A binder for this site on a bacterial HMA domain-containing protein has to handle a mixed surface of loops and helices. Acidic and basic side chains, hydroxyl groups and exposed backbone call for polar partners, while two cysteines, a histidine and a phenylalanine offer places to pack.

The target sequence: MTLLSVPDMSCGHCKASVTQALSALPGTATISVDLTTRQVEVAGTAAEETILAALNEIGFPAHVIAAK

The starting antibody Fv: VH: QVQLVESGGNVVQPGRSLRLSCTASGFTFSDYHMHWVRQAPDKGLEWVAIIQRHKNVKFYADSVKGRFTISRDNSKDTLYLQMNSLRAEDTAVYYCAKEGYGPDSGGTFDVWGQGTTVTVSS VL: DIQMTQSPSTLSASVGDRVTITCRASQSVSINLAWYQQKPGKAPKLLIYKASSLQSGVPSRFSGSGSGTEFTLTISGLQPDDFATYYCQQIESDITFGQGTKVEIK

Computed backbone of the complex, before any changes:
């Protein structure tokens, strides 16, 4: 379980793009997006580095708040 | 004082192009997502486009997608809207709007310009 | 697209009245809703964000409530400065506004 801050994710269109990019990664299970806090929770086996790189590639740079 | 000033509105025929500008002052322009919102005469507000503060990521309303291009020049503190293939339904006052930052006011528009008028008529 | 429907379209009121404006979403927007005030010939002004949070500098006679699909803006003790058009805005999906509610002097 990886919790990310995605500060540039300000609207529902951004949320959809983030969700699509993360869903395409091998090993992602559940993706939960909160537009109010601009946070994304990713369940599954995808590595932190892979998640961050995918988000950076689509123009939504992120940082890890918490990982388990 | 935080301020946004739009310019470039005009009267044009259908099928023509216009470029709108919005000059920002009183805040660090490059730190914020910026938007265009329009209002047709005696009508409500319609969101048009956003440009993200990083990587210039852009999103458009379906009504303008493929015809309008939002852009920014952070060295000039200026937001642009290139409007091609203009139609009568694009007739409106065009507002430049600054999005708030952070989880509290992000996604909402805390500063607006006074608008610039575009009239598309044959 | 999430459709936002405001009611009433026009409201006549007197100074000192309590007025309530309703905004209804075609699907849930959680609390991702804002309210704006617009006077003729002027740009809109942000009043309320996150359904119920008052923007800095906005008088406390303005309040917002609701979540999901039903939201209200209430003005307690209407002042002359409050005769304007009010818009709700959702940001849960592609940004959309309600059609507006004009508050007129009775």
């Amino acid at each position: 379980m990886t919790l990310l801050s995605v500060p540039d994710m300000s609207c529902g269109h951004c949320k959809a793009s983030v969700t699509q990019a993360l869903s395409a990664l091998p090993g992602t299970a559940t993706i939960s997006v909160d537009l109010t806090t601009r946070q994304v929770e990713v369940a599954g086996t995808a590595a932190e580095e892979t998640i961050l790189a995918a988000l950076n590639e689509i123009g939504f740079p992120a940082h890890v708040i918490a990982a388990k | 004082q935080v301020q946004l000033v739009e310019s470039g509105g005009n009267v044009v025929q259908p099928g023509r192009s216009l470029r709108l500008s919005c000059t920002a002052s009183g805040f660090t322009f490059s730190d914020y997502h910026m938007h265009w919102v329009r209002q047709a005469p005696d009508k409500g507000l319609e969101w048009v486009a956003i440009i993200q503060r990083h990587k210039n990521v852009k999103f458009y309303a379906d009504s303008v997608k493929g015809r309008f291009t939002i852009s920014r020049d952070n060295s000039k503190d200026t937001l642009y809207l290139q409007m091609n293939s203009l139609r009568a339904e694009d007739t409106a006052v065009y507002y430049c709007a600054k999005e708030g930052y952070g989880p509290d006011s992000g996604g909402t528009f805390d500063v607006w310009g006074q608008g610039t008028t575009v009239t598309v008529s044959s | 697209d999430i459709q936002m429907t405001q009611s009433p379209s026009t409201l006549s009121a007197s100074v000192g009245d309590r007025v309530t404006i309703t905004c209804r979403a075609s699907q849930s927007v959680s609390i991702n809703l804002a309210w704006y005030q617009q006077k003729p010939g002027k740009a809109p002004k942000l009043l309320i964000y996150k359904a119920s949070s008052l923007q800095s500098g906005v008088p406390s006679r303005f309040s917002g409530s609701g979540s999901g699909t039903e939201f209200t803006l209430t003005i307690s003790g209407l002042q002359p400065d409050d005769f304007a058009t009010y818009y709700c805005q959702q940001i849960e999906s592609d940004i959309t506004f309600g059609q507006g509610t004009k508050v007129e002097i009775k």

H: and L: mark the binder's heavy and light chains, and target residues have no prefix. Numbering runs sequentially along each chain. All structures and binding changes here come from a model's prediction of each interface, and none is measured.

At the start, H:R53, H:E99 and L:E92 form salt bridges with target D8, R38 and K15, respectively. H:F59 lies against H13 and F60, and the CDR-L3 backbone hydrogen-bonds to G12. Each mutant is built on the incumbent, the best design so far, and compared with it.

What does L:E92K do to predicted binding? Decline, and a large one. The CDR-L3 glutamate pairs with target K15, and with lysine in its place the model cannot dock the binder with confidence. Repulsion between two positive charges is the likely cause, though there is no reliable structure to confirm it.

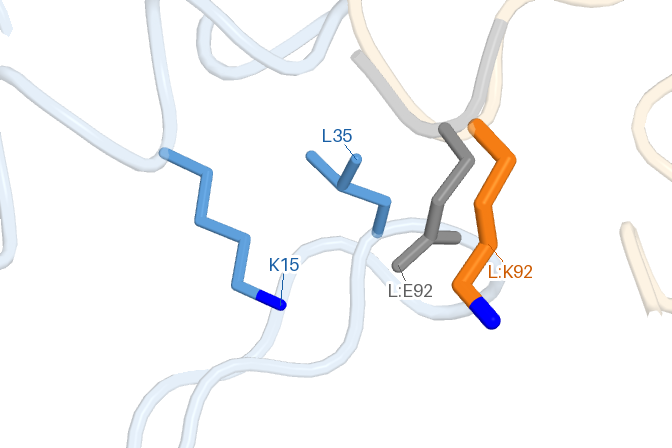
L:E92K is shown near target K15 and L35, with the old side chain gray, the new one orange and target residues blue. Dashes in these pictures mark polar contacts in a single prediction; only those that persist from model to model count as bonds in the text.

What is the call on H:F59Y: keep, cut or indifferent? Indifferent; predicted binding is flat. This CDR-H2 ring still rests on H13, but it exchanges contact with F60 for a hydrogen bond to S17, while L:I31 picks up T36. The gains and the loss may cancel, and phenylalanine stays.

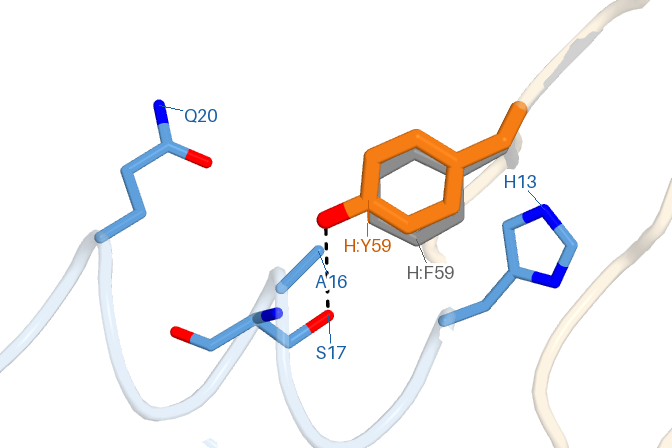
H:F59Y is shown with target H13, A16, S17 and Q20, the old binder overlaid on the new pose.

Does H:K55H compromise binding? No, it is predicted to be intact. The CDR-H2 lysine only grazes target N56, and histidine finds no lasting partner. There seems to be little to lose in this exchange, and the incumbent stands.

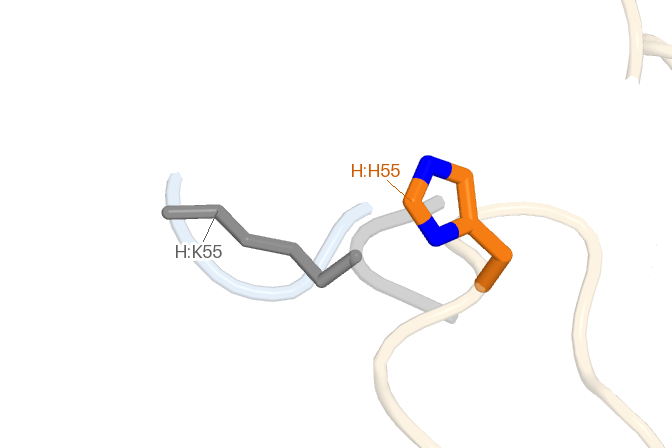
H:K55H is shown with the old binder overlaid on the new pose and no target residue near enough to draw.

Would H:G106Q with L:I91L loosen the binder's hold? Unlikely; the modelled hold stays about the same. In CDR-H3, glutamine turns a marginal contact with R38 into packing and a hydrogen bond. In CDR-L3, leucine keeps the backbone bond to G12 and adds contact with C11, and elsewhere L:I31 reaches T36. Extra contacts need not make a better interface, and neither mutation is carried forward.

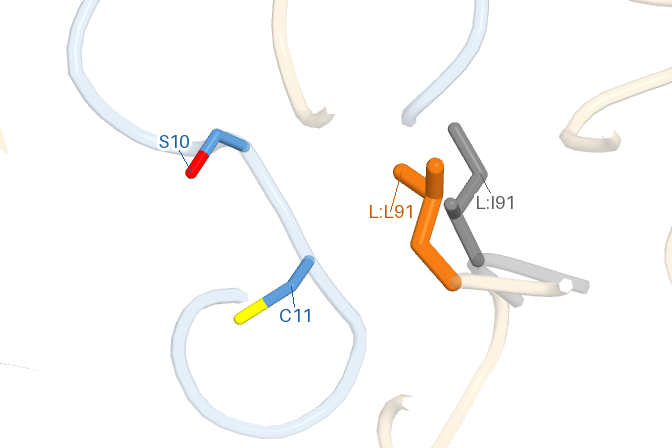
L:I91L is shown beside target S10 and C11.

Which binds more strongly, L:S93G or the incumbent? The mutant appears stronger in the prediction and becomes the incumbent. The position itself loses a backbone hydrogen bond to G12, leaving glycine only brushing G12 and H13. The gains lie elsewhere: L:D94 settles against H13, H:F59 against S17 and L:I31 against T36. Glycine allows backbone angles that serine disfavors, which may let CDR-L3 and its surroundings seat better.

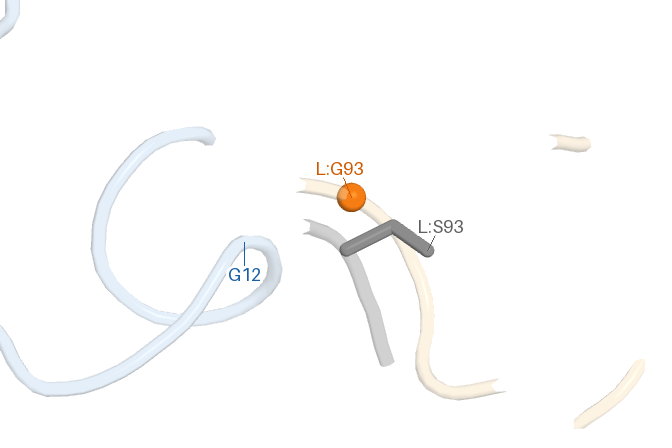
L:S93G is shown beside target G12.

Can H:F59Q out-bind the incumbent? No, it ties in the model. Phenylalanine here leans on H13 and S17. Glutamine remains against H13 and hydrogen-bonds to its backbone, its side chain and S17. Polar bonds apparently can stand in for the ring's packing, perhaps with their benefit offset by the cost of shedding water. The mutation is not adopted.

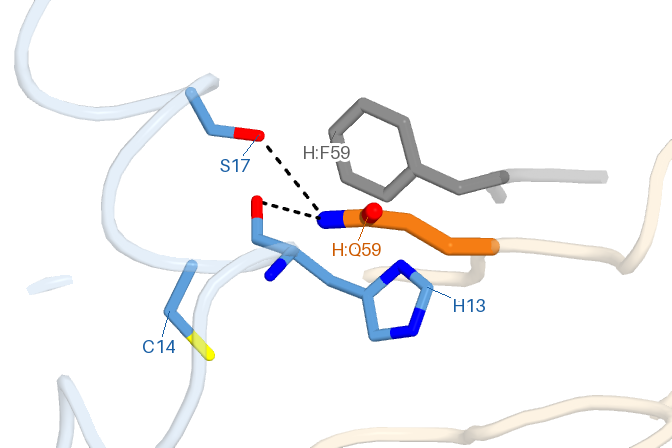
H:F59Q is shown with target H13, C14 and S17.

What verdict describes the predicted effect of L:I95S on binding? Decline. This CDR-L3 isoleucine hydrogen-bonds to H13 through its backbone, whereas serine hardly reaches that residue, and H:Q52 also loses its contact with F60. Serine has the same backbone atoms, so the bulky side chain probably helps hold them in position. Isoleucine stays.

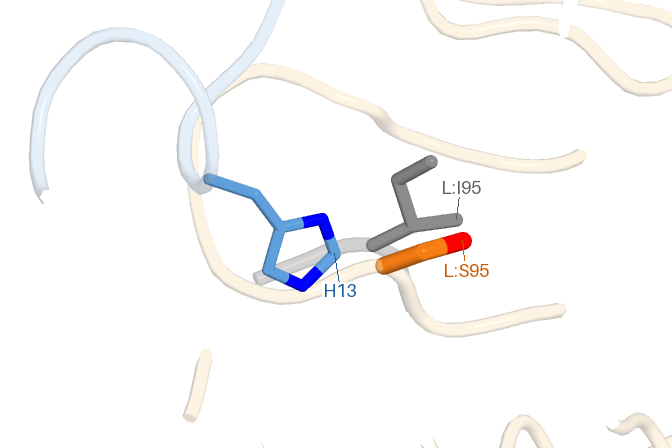
L:I95S is shown beside target H13.

Is L:N32Q one to keep, one to cut, or a matter of indifference? Indifference; computed binding is level. Both amides hydrogen-bond from CDR-L1 to T36, and the longer glutamine also touches target L35. The shared bond may be what matters, since the extra reach brings no evident gain. Asparagine remains.

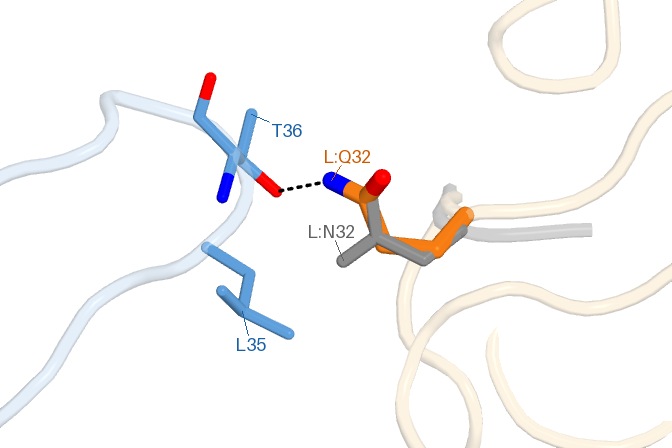
L:N32Q is shown with target L35 and T36.

Is binding compromised by H:P103V? It isn't; it is predicted to strengthen, and the mutant takes over as incumbent. Proline in this CDR-H3 position only skims R38, and valine makes similarly faint contact with T36, T37 and R38. The contacts do not explain the gain, although release from proline's backbone constraint is one possibility.

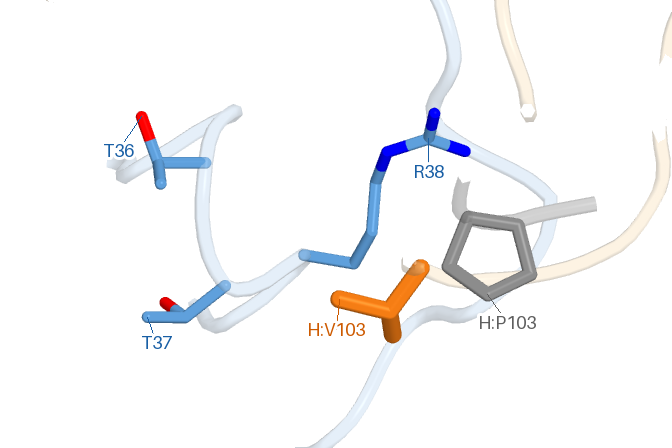
H:P103V is shown with target T36, T37 and R38.

Would H:F59Y weaken the hold of this new incumbent? Probably not; the hold is expected to stay the same. Both rings lie against H13 and C14, and tyrosine again gives up F60 for a hydrogen bond to S17. The exchange looks even in this setting too, so the incumbent is unchanged.

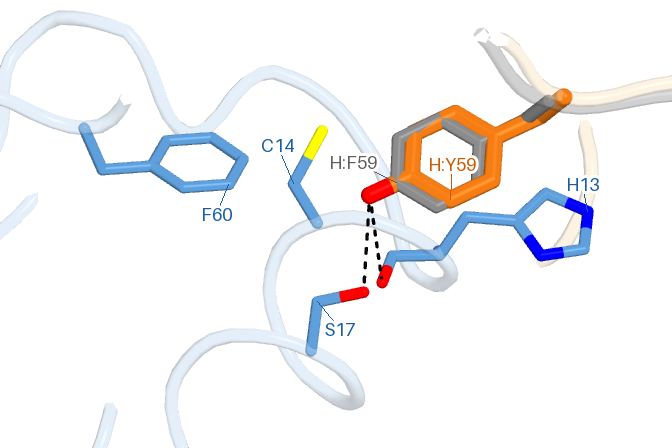
H:F59Y is shown with target H13, C14, S17 and F60.

How does L:E92W rank against the incumbent? The incumbent is predicted to bind more strongly, and it stays. Glutamate holds K15 through both a salt bridge and a backbone hydrogen bond. Tryptophan replaces these with a backbone bond to G12 and packing against target L35. Nonpolar bulk seems a poor substitute for the charge pair, a reading that also fits the lysine mutant.

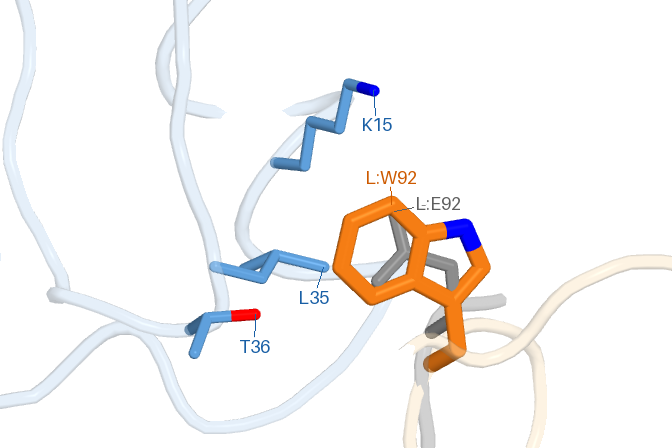
L:E92W is shown with target K15, L35 and T36.

Can H:F59Y together with L:D94S out-bind the incumbent? Yes, in the prediction it can, and both mutations are carried forward. Tyrosine makes its familiar exchange of F60 for S17. Serine in CDR-L3 preserves the aspartate's hydrogen bond and packing with H13, and L:I91 regains its backbone bond to G12. Because H:F59Y alone ties with this same incumbent, L:D94S appears to make the difference, though it may need the tyrosine to do so. A smaller, neutral side chain may let the loop sit closer.

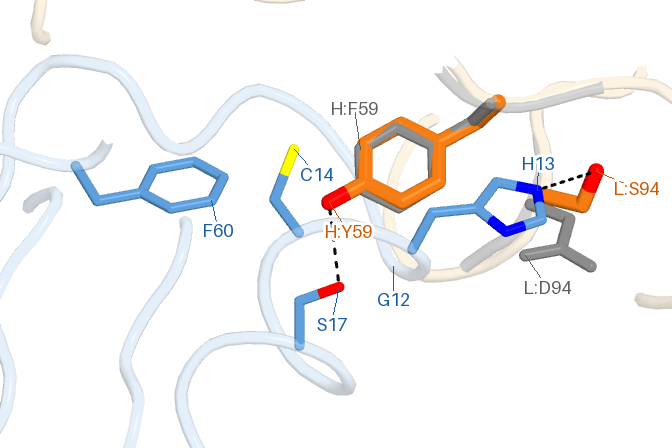
H:F59Y and L:D94S are shown with target G12, H13, C14, S17 and F60.

What follows for modelled binding from L:N32Y? Decline, and a steep one. Asparagine hydrogen-bonds to T36, while the mutant yields no trustworthy placement on the target and is dropped. Since glutamine is tolerated, the site may accept a longer, flexible amide yet lack room for a rigid ring.

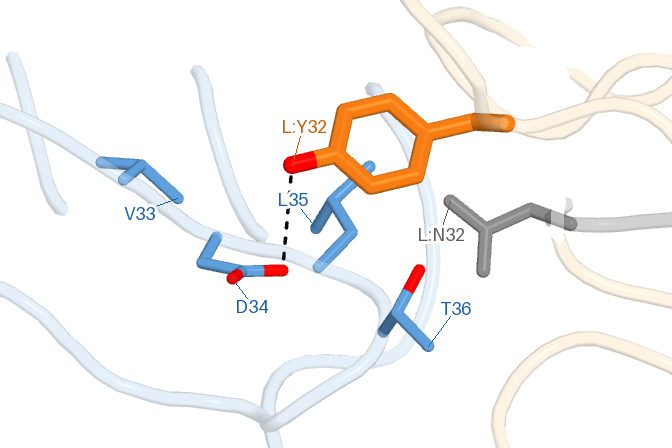
L:N32Y is shown with target V33, D34, L35 and T36.

What is the call on H:Y59F plus H:V103P: keep, cut or indifferent? Cut; predicted binding worsens. Phenylalanine still touches H13, C14 and S17 but cannot make the hydroxyl's hydrogen bond. Valine by now rests against T37 and R38, whereas proline has no stable contact. The earlier single mutants make the loss of valine the likelier cause, but this pair does not separate the two effects.

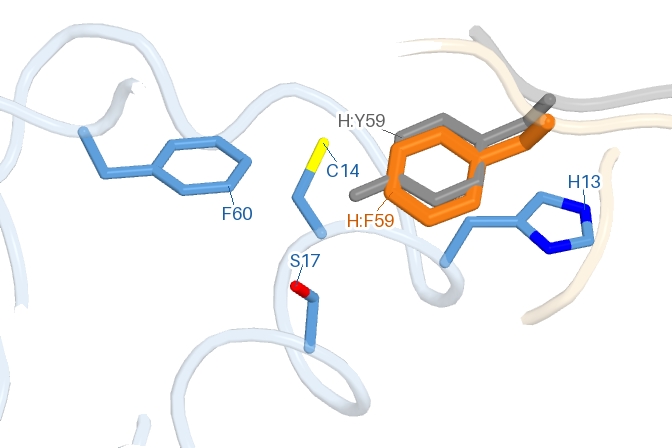
H:Y59F is shown with target H13, C14, S17 and F60.

Does L:I91Q harm binding? No, the model leaves it intact. Isoleucine lies against C11 and shares a backbone hydrogen bond with G12, while glutamine instead bonds to the backbone of S10. One attachment to this stretch of the target seems to replace another, and isoleucine is retained.

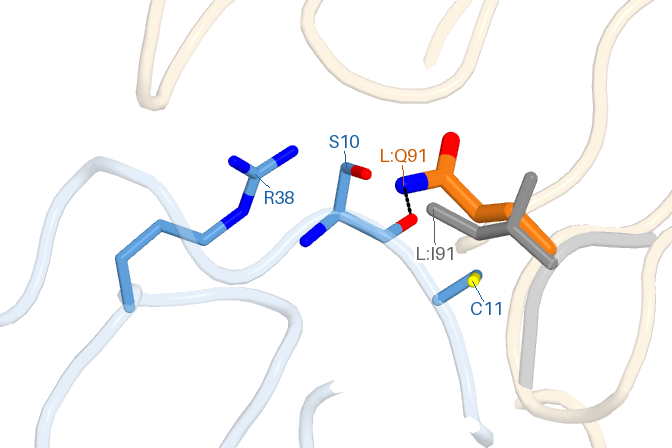
L:I91Q is shown with target S10, C11 and R38.

Is L:S94I likely to compromise the hold on the target? Yes, the predicted hold weakens, so serine stays. Isoleucine still contacts H13 but loses the hydrogen bond to it, and a new bond from the H:G102 backbone to R38 does not make up the difference. Aspartate and serine both bond to H13, which suggests that this position suits a compact polar group.

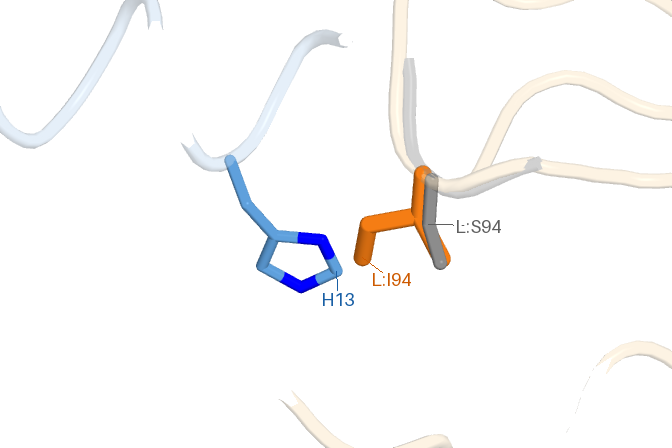
L:S94I is shown beside target H13.

Between H:Y101L and the incumbent, which binds more strongly? The mutant does, as computed, and it becomes the incumbent. The CDR-H3 tyrosine only grazes P7, and leucine has no persistent target contact. Over in CDR-H1, however, H:H33 gains a hydrogen bond to D8. The benefit is presumably indirect, perhaps because removing the ring lets neighboring loops adjust.

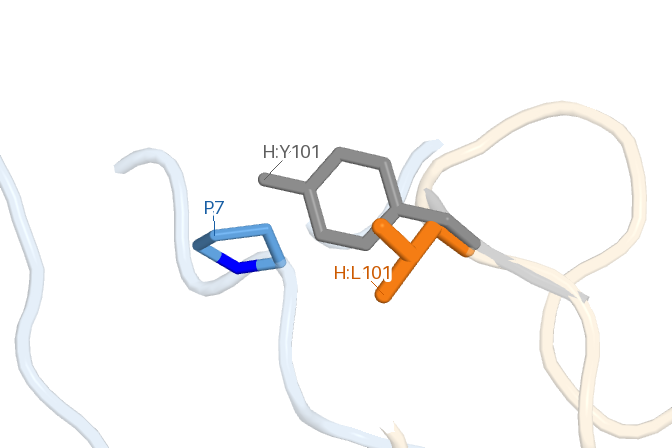
H:Y101L is shown near target P7.

Can L:I95T bind more tightly than the incumbent? No, it is predicted to fall far short and is discarded. Isoleucine now sits against C11, while threonine makes no steady contact. L:I91 also loses both C11 and its backbone bond to G12, and H:K55 comes away from E57. Threonine is branched like isoleucine but smaller and polar, so this result and the serine mutant both point to a need for hydrophobic bulk supporting CDR-L3.

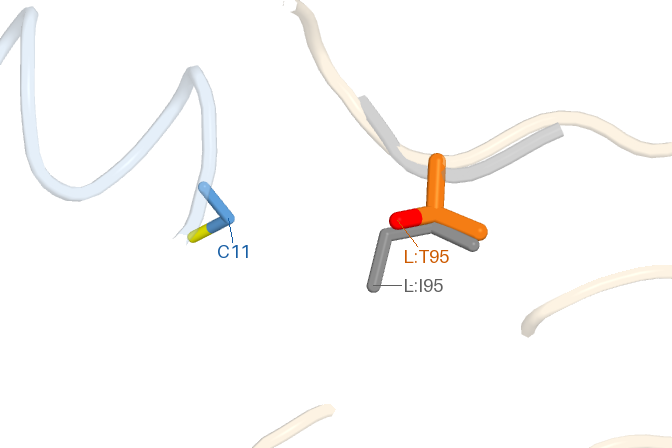
L:I95T is shown beside target C11.

The best design overall carries H:F59Y, H:Y101L, H:P103V, L:S93G and L:D94S. It is predicted to bind far better than the starting Fv, and its interface is modelled with confidence.

Its sequence: VH: QVQLVESGGNVVQPGRSLRLSCTASGFTFSDYHMHWVRQAPDKGLEWVAIIQRHKNVKYYADSVKGRFTISRDNSKDTLYLQMNSLRAEDTAVYYCAKEGLGVDSGGTFDVWGQGTTVTVSS VL: DIQMTQSPSTLSASVGDRVTITCRASQSVSINLAWYQQKPGKAPKLLIYKASSLQSGVPSRFSGSGSGTEFTLTISGLQPDDFATYYCQQIEGSITFGQGTKVEIK

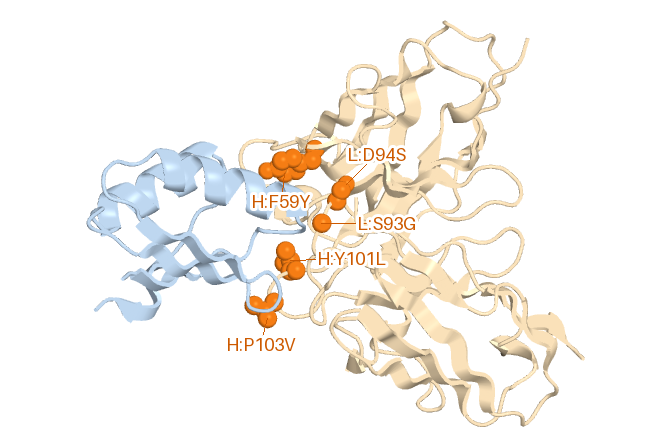
The final complex is shown with the target pale blue, the binder pale orange and the side chains that differ from the start as orange spheres.

The predictions favor a binder whose CDR-L3 fits closely along target C11 to K15. That means an acidic side chain at L:92 facing K15, glycine at L:93 beside G12, a small neutral hydrogen-bonding group at L:94 for H13, and hydrophobic isoleucine at L:95 against C11. In CDR-L1, an amide at L:32 suits T36. Position L:91 is more forgiving, accepting isoleucine, leucine or glutamine.

On the heavy chain, the predictions prefer valine to proline at H:103, next to T37 and R38, and leucine to tyrosine at H:101. Phenylalanine, tyrosine and glutamine can each cover H13 from H:59. The final model also surrounds D8 with H:H33, H:Q52, H:R53 and H:H54 and bonds H:E99 to S10, although no mutant tests those positions.

The changes to avoid, as modelled, are removing or reversing the charge at L:92, putting an aromatic ring at L:32, placing nonpolar bulk at L:94, and making L:95 small and polar. Added contacts alone are a poor guide, since several of the favored mutations hardly touch the target when first introduced and probably act through the shape of the loops.